Engineer: The target is a DUF4287 domain-containing protein: MSASRVMAPEPPADGAKPKGPASYFASIEKTYGRPVQEWLDLAGERLDEHPHMQVVSWLKSEHGMGHGHANAIVAYVRQARA

The starting antibody Fv, with heavy (HC) and light (LC) chains each numbered sequentially, is: VH: EVQLVQSGAEVKKPGESLKISCKGSGYEFGVSNLGWVRQMPGKGLEWMGIIFLLRLDARYSPSFQGQVTISADKSITTAYLQWSSLKASDTAMYYCARLPLLTENHYWGQGTLVTVSS VL: DIVMTQTPLSSPVTLGQPASISCRSSQSLVLLDGHTALSWLQQRPGQPPRLLIYDASKRASGVPDRFSGSGAGTDFTLKISRVEAEDVGVYYCMQNIGGRATFGGGTKVEIK

Predicted structure:
């Protein structure tokens, strides 16, 4: 089996805004209606066989994500696996 | 080639159940989303709901919550729209559609005409 | 829900003349990354809807350049520069933010 599942972060306890790629996650859920966990799962599976920018391009073309959103998802998965 | 092929027209009576289908091909069905749209005779388009196929998570427009069931069988790449008890007001054309937000890759089924009359 | 208000309801047009269709949303359709989540659909008689314009102004592949979309925020316009017989049908604006689409009421374009 390939790399482990990357879990979505818990919301900060004190209401602080998340930093880095996770700062996009609230807007991702609002914009597409799909939980961030599903996006992370999709990206994680594709990253097993494809480089960063190919996965970003796939999220944009097949799932209609904006570039910043797609990059944040892919970056988060890669950072969590590093 | 991406295709959404719907089941054929239905003529039903009030109180009967019905399940219509939408088969997707030419793309990775199980990781996508699929919506249902109603068009009553001579009327505009109405969003009924969507299914997020990865986890089979269905969500409904408020007007349709409790009125229909959206489901899918990933093994045969098919989504369903289902009524437990049809009403005459359910007479309409029903479309399945894949409508990604920021891309031109939109696909519509050919439509299923459902006629409910006594 | 985001309400989409479309005018006119009917647009009879002489062949070769322009048509213009307006759409207003009850809230801004501009996304965090600057994209605008507004689409225009064409429904020819007896056919399913078809995408013409996405991201407010981008023409879908295979759509003739006589179709153009414009607007920002809450006010949008679809223009047909020279109406042809094949353009007869009903046109809808649509938004689908959050996986929950709403449509304008439709504008019937017909040849007079």
């Amino acid at each position: 089996m390939s790399a482990s599942r990357v879990m979505a972060p818990e919301p900060p306890a004190d209401g602080a805004k998340p930093k880095g790629p996770a700062s996009y996650f609230a807007s991702i859920e609002k914009t597409y209606g799909r939980p961030v966990q599903e996006w992370l799962d999709l990206a994680g599976e594709r990253l097993d066989e494809h480089p960063h920018m190919q996965v970003v391009s796939w999220l944009k073309s097949e799932h209609g994500m904006g570039h910043g959103h797609a990059n944040a998802i892919v970056a988060y998965v890669r950072q969590a696996r590093a | 080639e991406v295709q959404l092929v719907q089941s054929g027209a239905e003529v039903k009576k009030p109180g009967e159940s019905l399940k219509i289908s939408c088969k997707g091909s030419g793309y990775e069905f199980g990781v996508s989303n699929l919506g249902w749209v109603r068009q009553m005779p001579g009327k505009g388009l109405e969003w009924m709901g969507i299914i997020f196929l990865l986890r089979l998570d269905a969500r409904y427009s408020p007007s349709f919550q409790g009125q229909v069931t959206i489901s899918a069988d990933k093994s045969i790449t098919t989504a369903y729209l289902q009524w437990s008890s049809l009403k005459a007001s359910d007479t309409a054309m029903y479309y399945c559609a894949r409508l990604p937000l920021l891309t031109e890759n939109h696909y519509w089924g050919q439509g299923t005409l459902v006629t409910v009359s006594s | 829900d985001i309400v989409m208000t479309q005018t006119p309801l009917s647009s009879p047009v002489t062949l070769g003349q322009p048509a213009s269709i307006s759409c207003r949303s009850s809230q801004s359709l501009v996304l965090l990354d600057g994209h605008t989540a507004l689409s225009w659909l064409q429904q020819r008689p007896g056919q399913p809807p078809r995408l013409l314009i996405y991201d407010a102004s981008k023409r879908a592949s295979g759509v003739p350049d006589r179709f153009s979309g414009s607007g920002a925020g809450t006010d949008f316009t679809l223009k047909i520069s020279r109406v042809e017989a094949e353009d007869v049908g009903v046109y809808y604006c649509m938004q689908n933010i959050g996986g929950r689409a709403t449509f304008g009421g439709g504008t019937k374009v017909e040849i007079k």

Analyst: Every structure and outcome here is predicted, and none comes from measurement.

Engineer: Rate HC Phe52Ser with HC Asn105Ser: helps, hurts, or neutral?

Analyst: The pair is predicted to hurt badly. HC Phe52 rests against target Gly33 and Arg34, and HC Asn105 hydrogen-bonds to the backbone of target Ser61. The variant has no reliable pose. Serine may be too short for either job, but the edits cannot be judged separately.

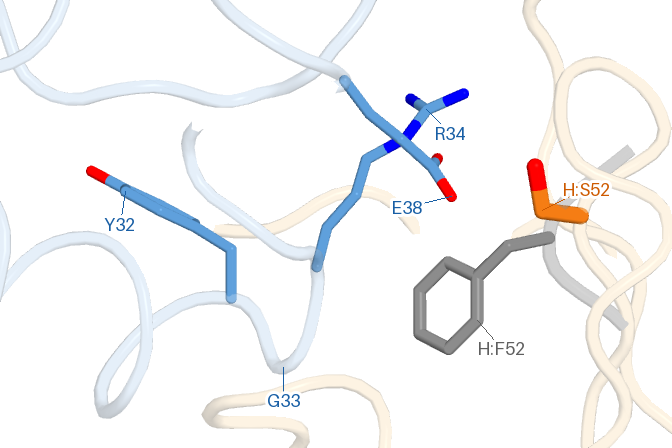
HC Phe52Ser is overlaid on the parent pose near target Gly33 and Arg34, with the old side chain gray, the new orange and target residues blue. These views use one predicted model apiece and draw its polar contacts as dashes; some don't hold up in repeat predictions, and the text doesn't count them.

Engineer: Do HC Leu54Ser and LC Gly98Gln make a better or a worse binder?

Analyst: A much worse one, by prediction. In the parent sequence, HC Leu54 lies against target Glu38 and Leu42, while LC Gly98 bonds backbone to backbone with target Thr31. Lost nonpolar packing could contribute, though the variant's placement is too uncertain to tell.

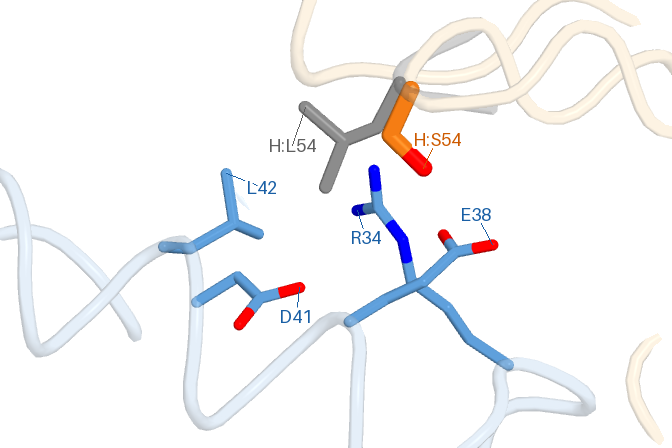
HC Leu54Ser is overlaid on the parent pose near target Glu38 and Leu42.

Engineer: Say what HC Leu102Val and HC Thr103Glu do to the interaction.

Analyst: They greatly loosen the modelled interaction. Both original CDR-H3 residues meet target Gly64, leucine through a backbone hydrogen bond and threonine through packing. No dependable pose emerges, so repulsion between the new glutamate and target Glu62 is only a possibility.

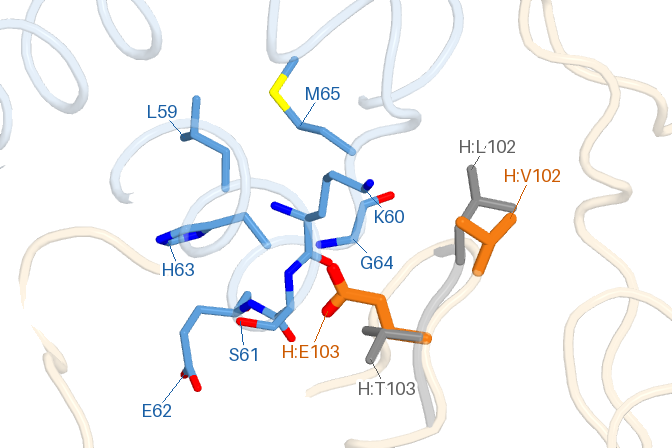
HC Leu102Val and Thr103Glu are overlaid on the parent pose beside target Leu59 through Met65.

Engineer: Would HC Thr103Ser bind better or worse than the parent sequence?

Analyst: Better, as computed. Threonine leans on target Gly64, whereas serine nestles against target Ser61 and hydrogen-bonds to its backbone. Shedding the methyl group probably lets the hydroxyl approach that backbone. This edit joins the parent sequence.

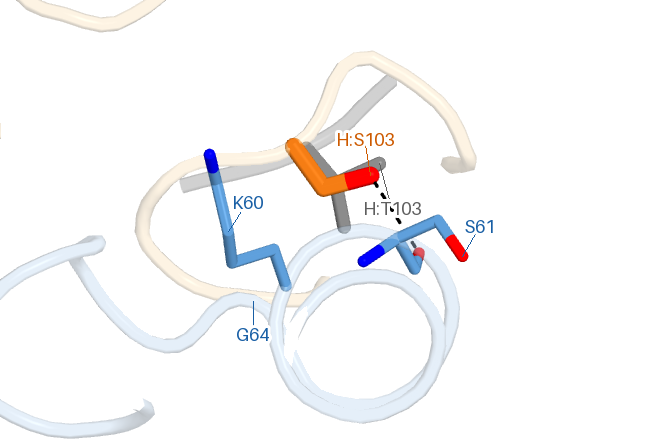
HC Thr103Ser is shown with target Lys60, Ser61 and Gly64.

Engineer: Do HC Val31Asp and LC Gly98Asp hurt binding?

Analyst: Yes, predicted binding suffers. HC Val31 had touched target Leu42 and made a backbone hydrogen bond to target Arg34. The binder now sits differently, with HC Asp31 grazing target Glu62 and His63, and LC Asp98 leaving target Thr31 to brush Lys60 and Ser61. Added negative charge may suit this largely acidic surface poorly.

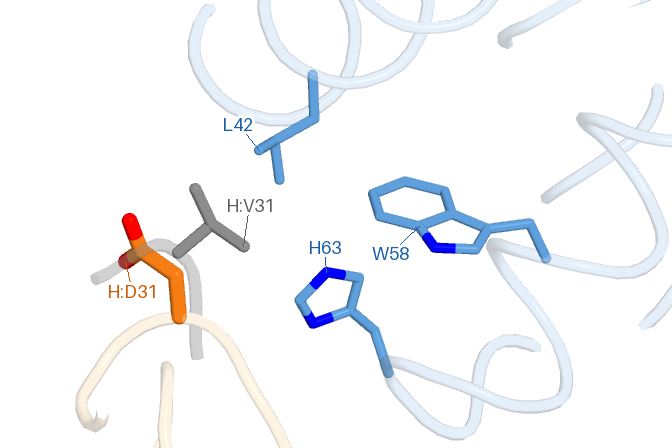
HC Val31Asp appears with target Leu42, Trp58 and His63.

Engineer: Do HC Ser103Tyr and LC Leu31Pro leave affinity intact?

Analyst: No, predicted affinity drops sharply. Tyrosine trades target Ser61 for packing against target Lys60 and Gly64 and a hydrogen bond to the Met65 backbone. HC Leu102 loses its backbone bond, perhaps displaced by the ring, and proline gives up the leucine's contact with target Thr31.

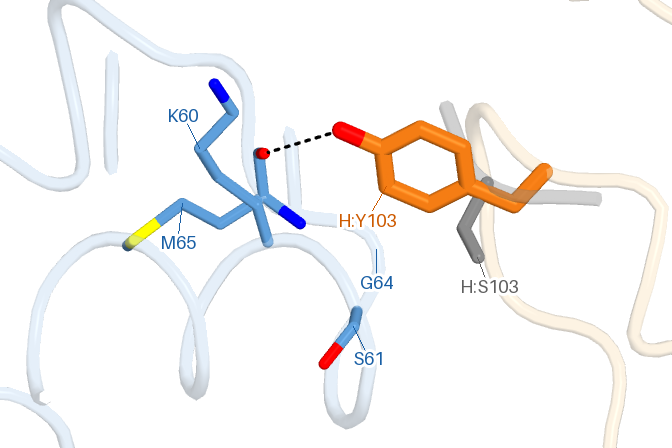
HC Ser103Tyr appears with target Lys60, Ser61, Gly64 and Met65.

Engineer: Rate HC Val31Lys with HC Pro100Leu: helps, hurts, or neutral?

Analyst: The pair helps in the prediction. Lysine keeps valine's contacts with target Arg34 and Leu42 and adds a salt bridge to target Glu45, despite the positive Arg46 nearby. HC Pro100 only skimmed target Glu62, His63 and Gly64, while leucine settles against the first two. Charge pairing, fuller packing or both could explain the gain. Both edits carry forward.

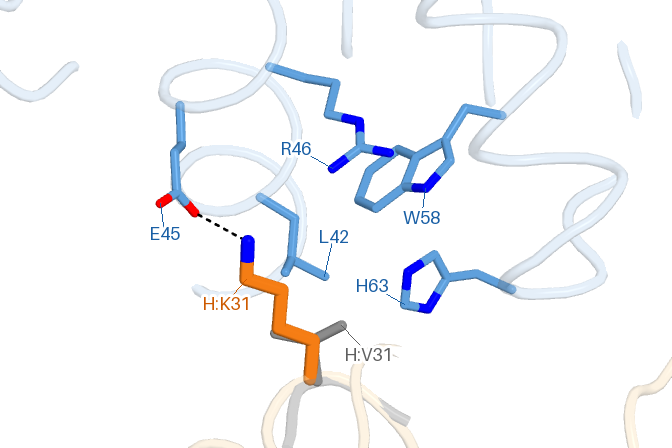
HC Val31Lys is shown with target Leu42, Glu45 and Arg46.

Engineer: Does LC Ile97Leu make a better or a worse binder?

Analyst: A far worse one, as modelled. Isoleucine lightly touches target Lys30 and Thr31, and leucine brushes only the latter. Such faint contacts do not explain so large a loss.

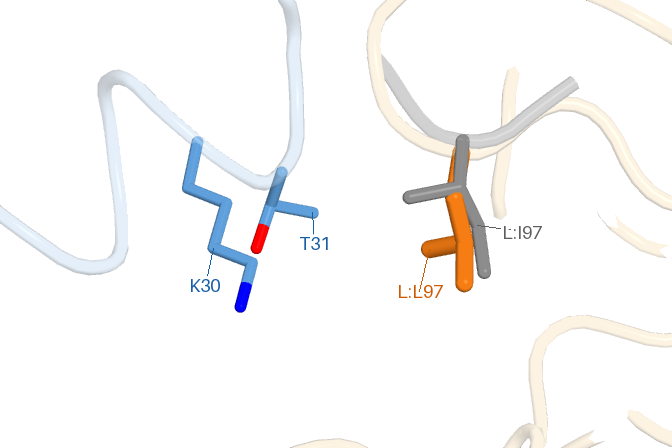
LC Ile97Leu appears with target Lys30 and Thr31.

Engineer: Say what HC Leu102Ser and LC Gly98Gln do to the interaction.

Analyst: They are expected to loosen it severely. Glutamine keeps the backbone bond to target Thr31 and reaches target Lys30, and LC Gly99 gains a backbone bond to target Tyr32. However, HC Ser102 lets go of target Gly64, HC Ser103 leaves target Ser61, and HC Arg98 loses its salt bridge to target Glu62. HC Asp57 also nears the like-charged target Glu38. The leucine may hold CDR-H3 in shape, though this round does not isolate it.

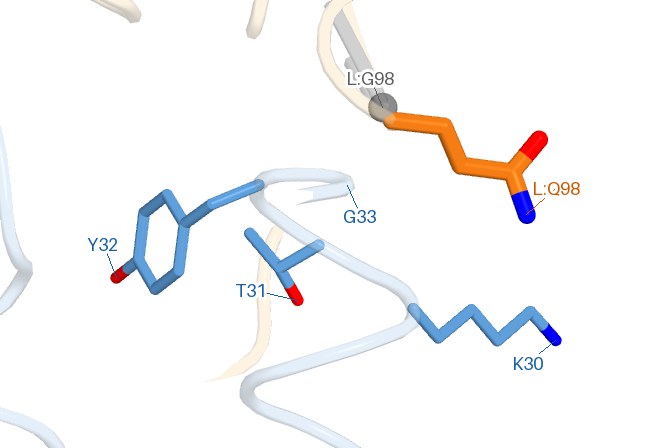
LC Gly98Gln is shown with target Lys30, Thr31 and Tyr32.

Engineer: Would HC Lys31Tyr with LC Leu31His bind better or worse than the parent sequence?

Analyst: Far worse, by prediction. Tyrosine lies against target Leu42 and Glu45 but cannot form a salt bridge, and the backbone hydrogen bond moves from target Arg34 to His63. Histidine scarcely reaches target Thr31, where leucine had packed, and HC Asp57 again approaches target Glu38. Either edit could be responsible.

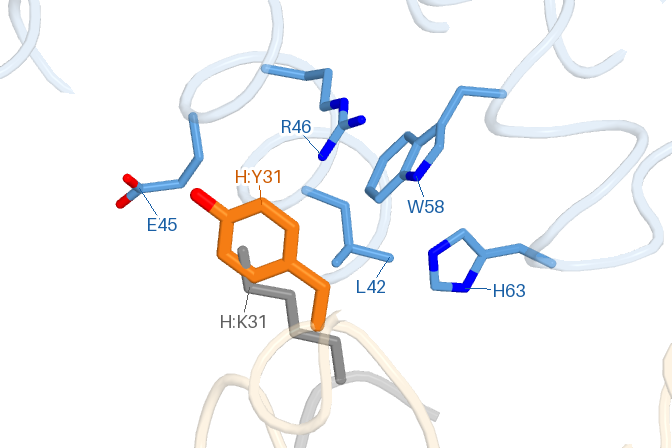
HC Lys31Tyr appears with target Leu42, Glu45 and His63.

Engineer: Do HC Lys31His and HC Arg55Gln hurt binding?

Analyst: Yes, computed binding suffers heavily. Histidine retains only the packing against target Leu42, losing the links to target Arg34 and Glu45. Glutamine still touches target Glu38, but without arginine's salt bridge. This acidic helix seems to favor positive partners.

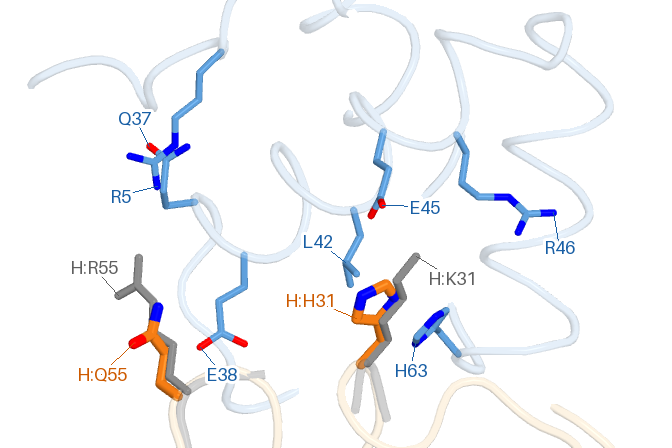
HC Lys31His and Arg55Gln are shown with target Glu38, Leu42 and Glu45.

Engineer: Do HC Arg98His and HC Asn105His leave affinity intact?

Analyst: No, modelled affinity falls steeply. HC Arg98 holds target Glu62 by a salt bridge and a bond to its backbone, and HC Asn105 hydrogen-bonds to target Ser61 and Glu62. HC His98 merely grazes that glutamate, HC His105 finds no lasting contact, and HC Ser103 loses its packing. Histidine, mostly uncharged, apparently cannot reproduce this network.

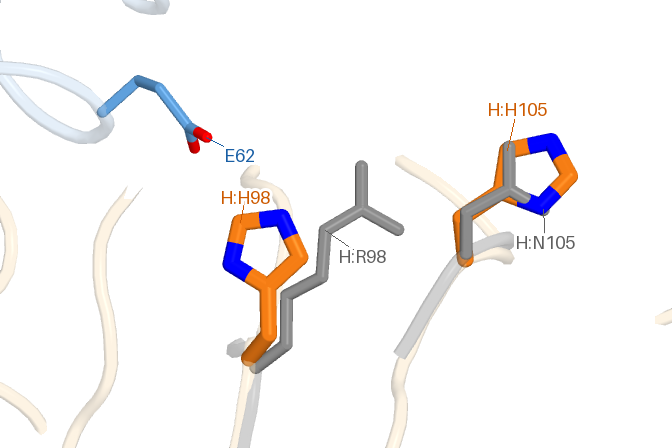
HC Arg98His and Asn105His appear near target Glu62, with the parent overlaid on the new pose.

Engineer: Rate HC Phe52Thr with LC Ile97Ser: helps, hurts, or neutral?

Analyst: The pair is predicted to hurt greatly. The phenylalanine ring covers target Gly33 and Arg34, while threonine only skims target Arg34 and Glu38. HC Asn33 gains contact with that arginine, apparently without compensating. LC Ser97 faintly touches target Thr31 and may share the blame, since even leucine fares badly there.

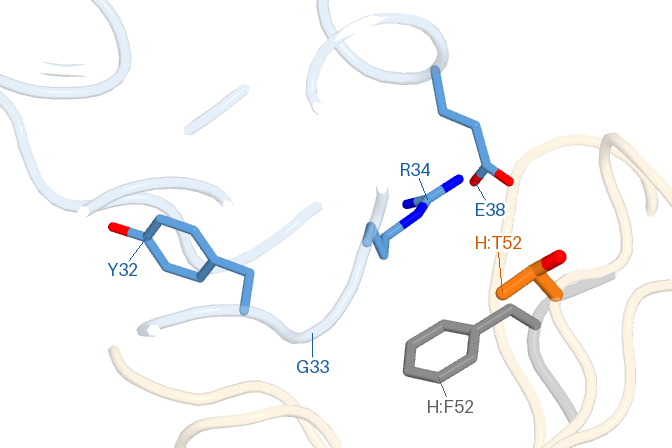
HC Phe52Thr is shown with target Gly33, Arg34 and Glu38.

Engineer: Does HC Asn105Tyr make a better or a worse binder?

Analyst: A worse one, as computed. Tyrosine rests on target Ser61 but forfeits asparagine's hydrogen bonds to that backbone and to target Glu62. Bulk seems a poor substitute for a well-placed amide.

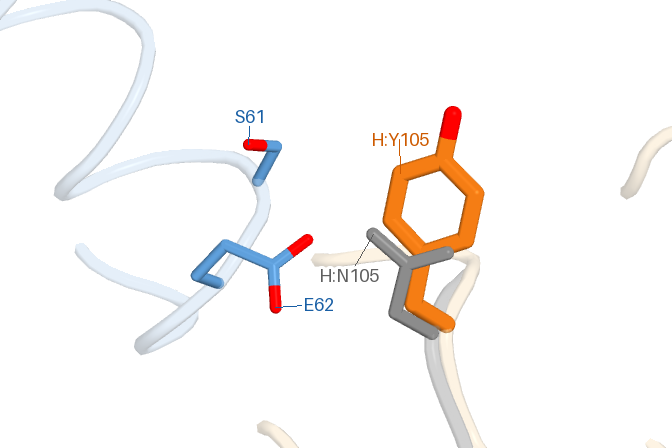
HC Asn105Tyr appears with target Ser61 and Glu62.

Engineer: Say what HC Lys31Ser and LC Ile97Asp do to the interaction.

Analyst: They drastically loosen the predicted interaction. The variant cannot be placed reliably, so any reason is inference. Serine lacks lysine's reach and charge for target Glu45, and aspartate replaces a sensitive nonpolar residue beside target Lys30 and Thr31.

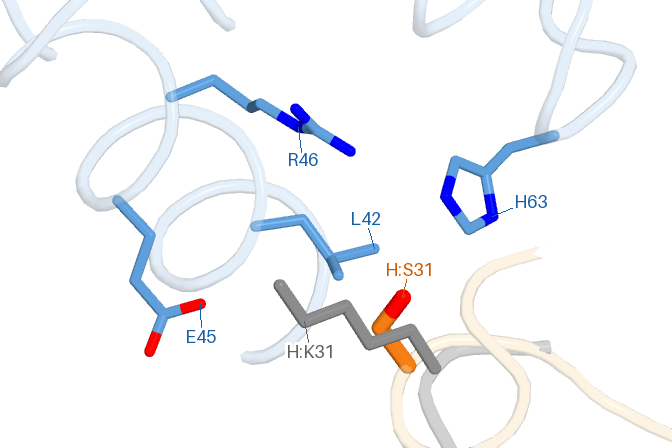
HC Lys31Ser is shown with target Leu42, Glu45 and Arg46.

Engineer: Would LC His35Asp with LC Asn96Phe bind better or worse than the parent sequence?

Analyst: Better, in the prediction, and both edits stay. Histidine sits against target Gly66, which aspartate only brushes. Phenylalanine just reaches target Thr31, whereas asparagine had no stable target contact. These marginal changes leave the gain unexplained.

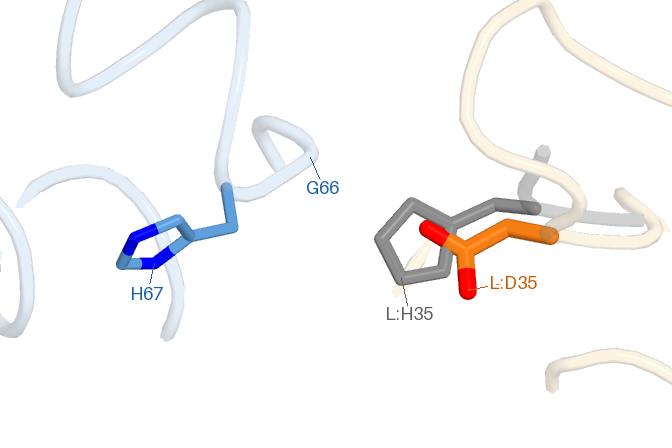
LC His35Asp appears with target Gly66 and His67.

Engineer: Which design ranks highest overall?

Analyst: The one combining HC Val31Lys, Pro100Leu and Thr103Ser with LC His35Asp and Asn96Phe. It has a confidently modelled interface and is predicted to bind far better than the start.

Its sequence is: VH: EVQLVQSGAEVKKPGESLKISCKGSGYEFGKSNLGWVRQMPGKGLEWMGIIFLLRLDARYSPSFQGQVTISADKSITTAYLQWSSLKASDTAMYYCARLLLLSENHYWGQGTLVTVSS VL: DIVMTQTPLSSPVTLGQPASISCRSSQSLVLLDGDTALSWLQQRPGQPPRLLIYDASKRASGVPDRFSGSGAGTDFTLKISRVEAEDVGVYYCMQFIGGRATFGGGTKVEIK

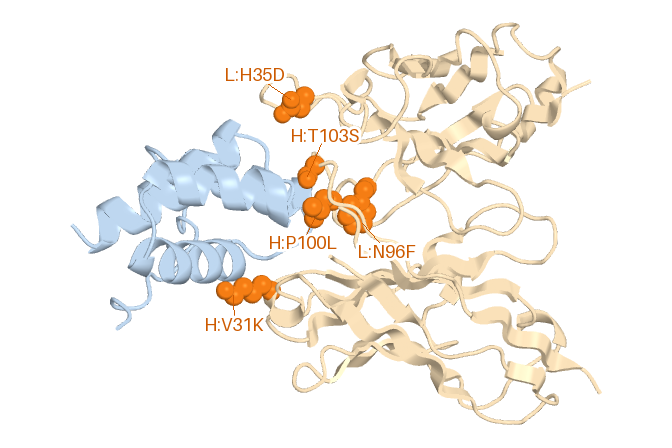
The whole complex shows the target in pale blue, the binder in pale orange and side chains differing from the start as orange spheres.

Engineer: What does this target want from a binder?

Analyst: Along the acidic helix, the predictions favor long positive side chains: HC Lys31 for target Glu45, and HC Arg55 for target Glu38 or, in the best design, Asp41. Nearby they favor nonpolar bulk, with HC Phe52 over target Gly33 and Arg34, and HC Leu54 against target Leu42.

From target Ser61 to Gly64, they favor a closely fitted CDR-H3: arginine at HC 98, leucines at 100 and 102, a small hydroxyl at 103 and an amide at 105. LC Leu31 and the LC Gly98 backbone hold target Thr31, and LC 97 fares best as isoleucine. HC Glu28, Arg59 and Leu101 meet target Arg46, Gly33 and Tyr32 respectively, but are never varied.

The predictions disfavor removing salt bridges, shrinking nonpolar contacts and putting rings into the CDR-H3 hydrogen-bond network. Only the preferences at HC 103, HC 105 and LC 97 have support from single edits; the others are inferred from pairs.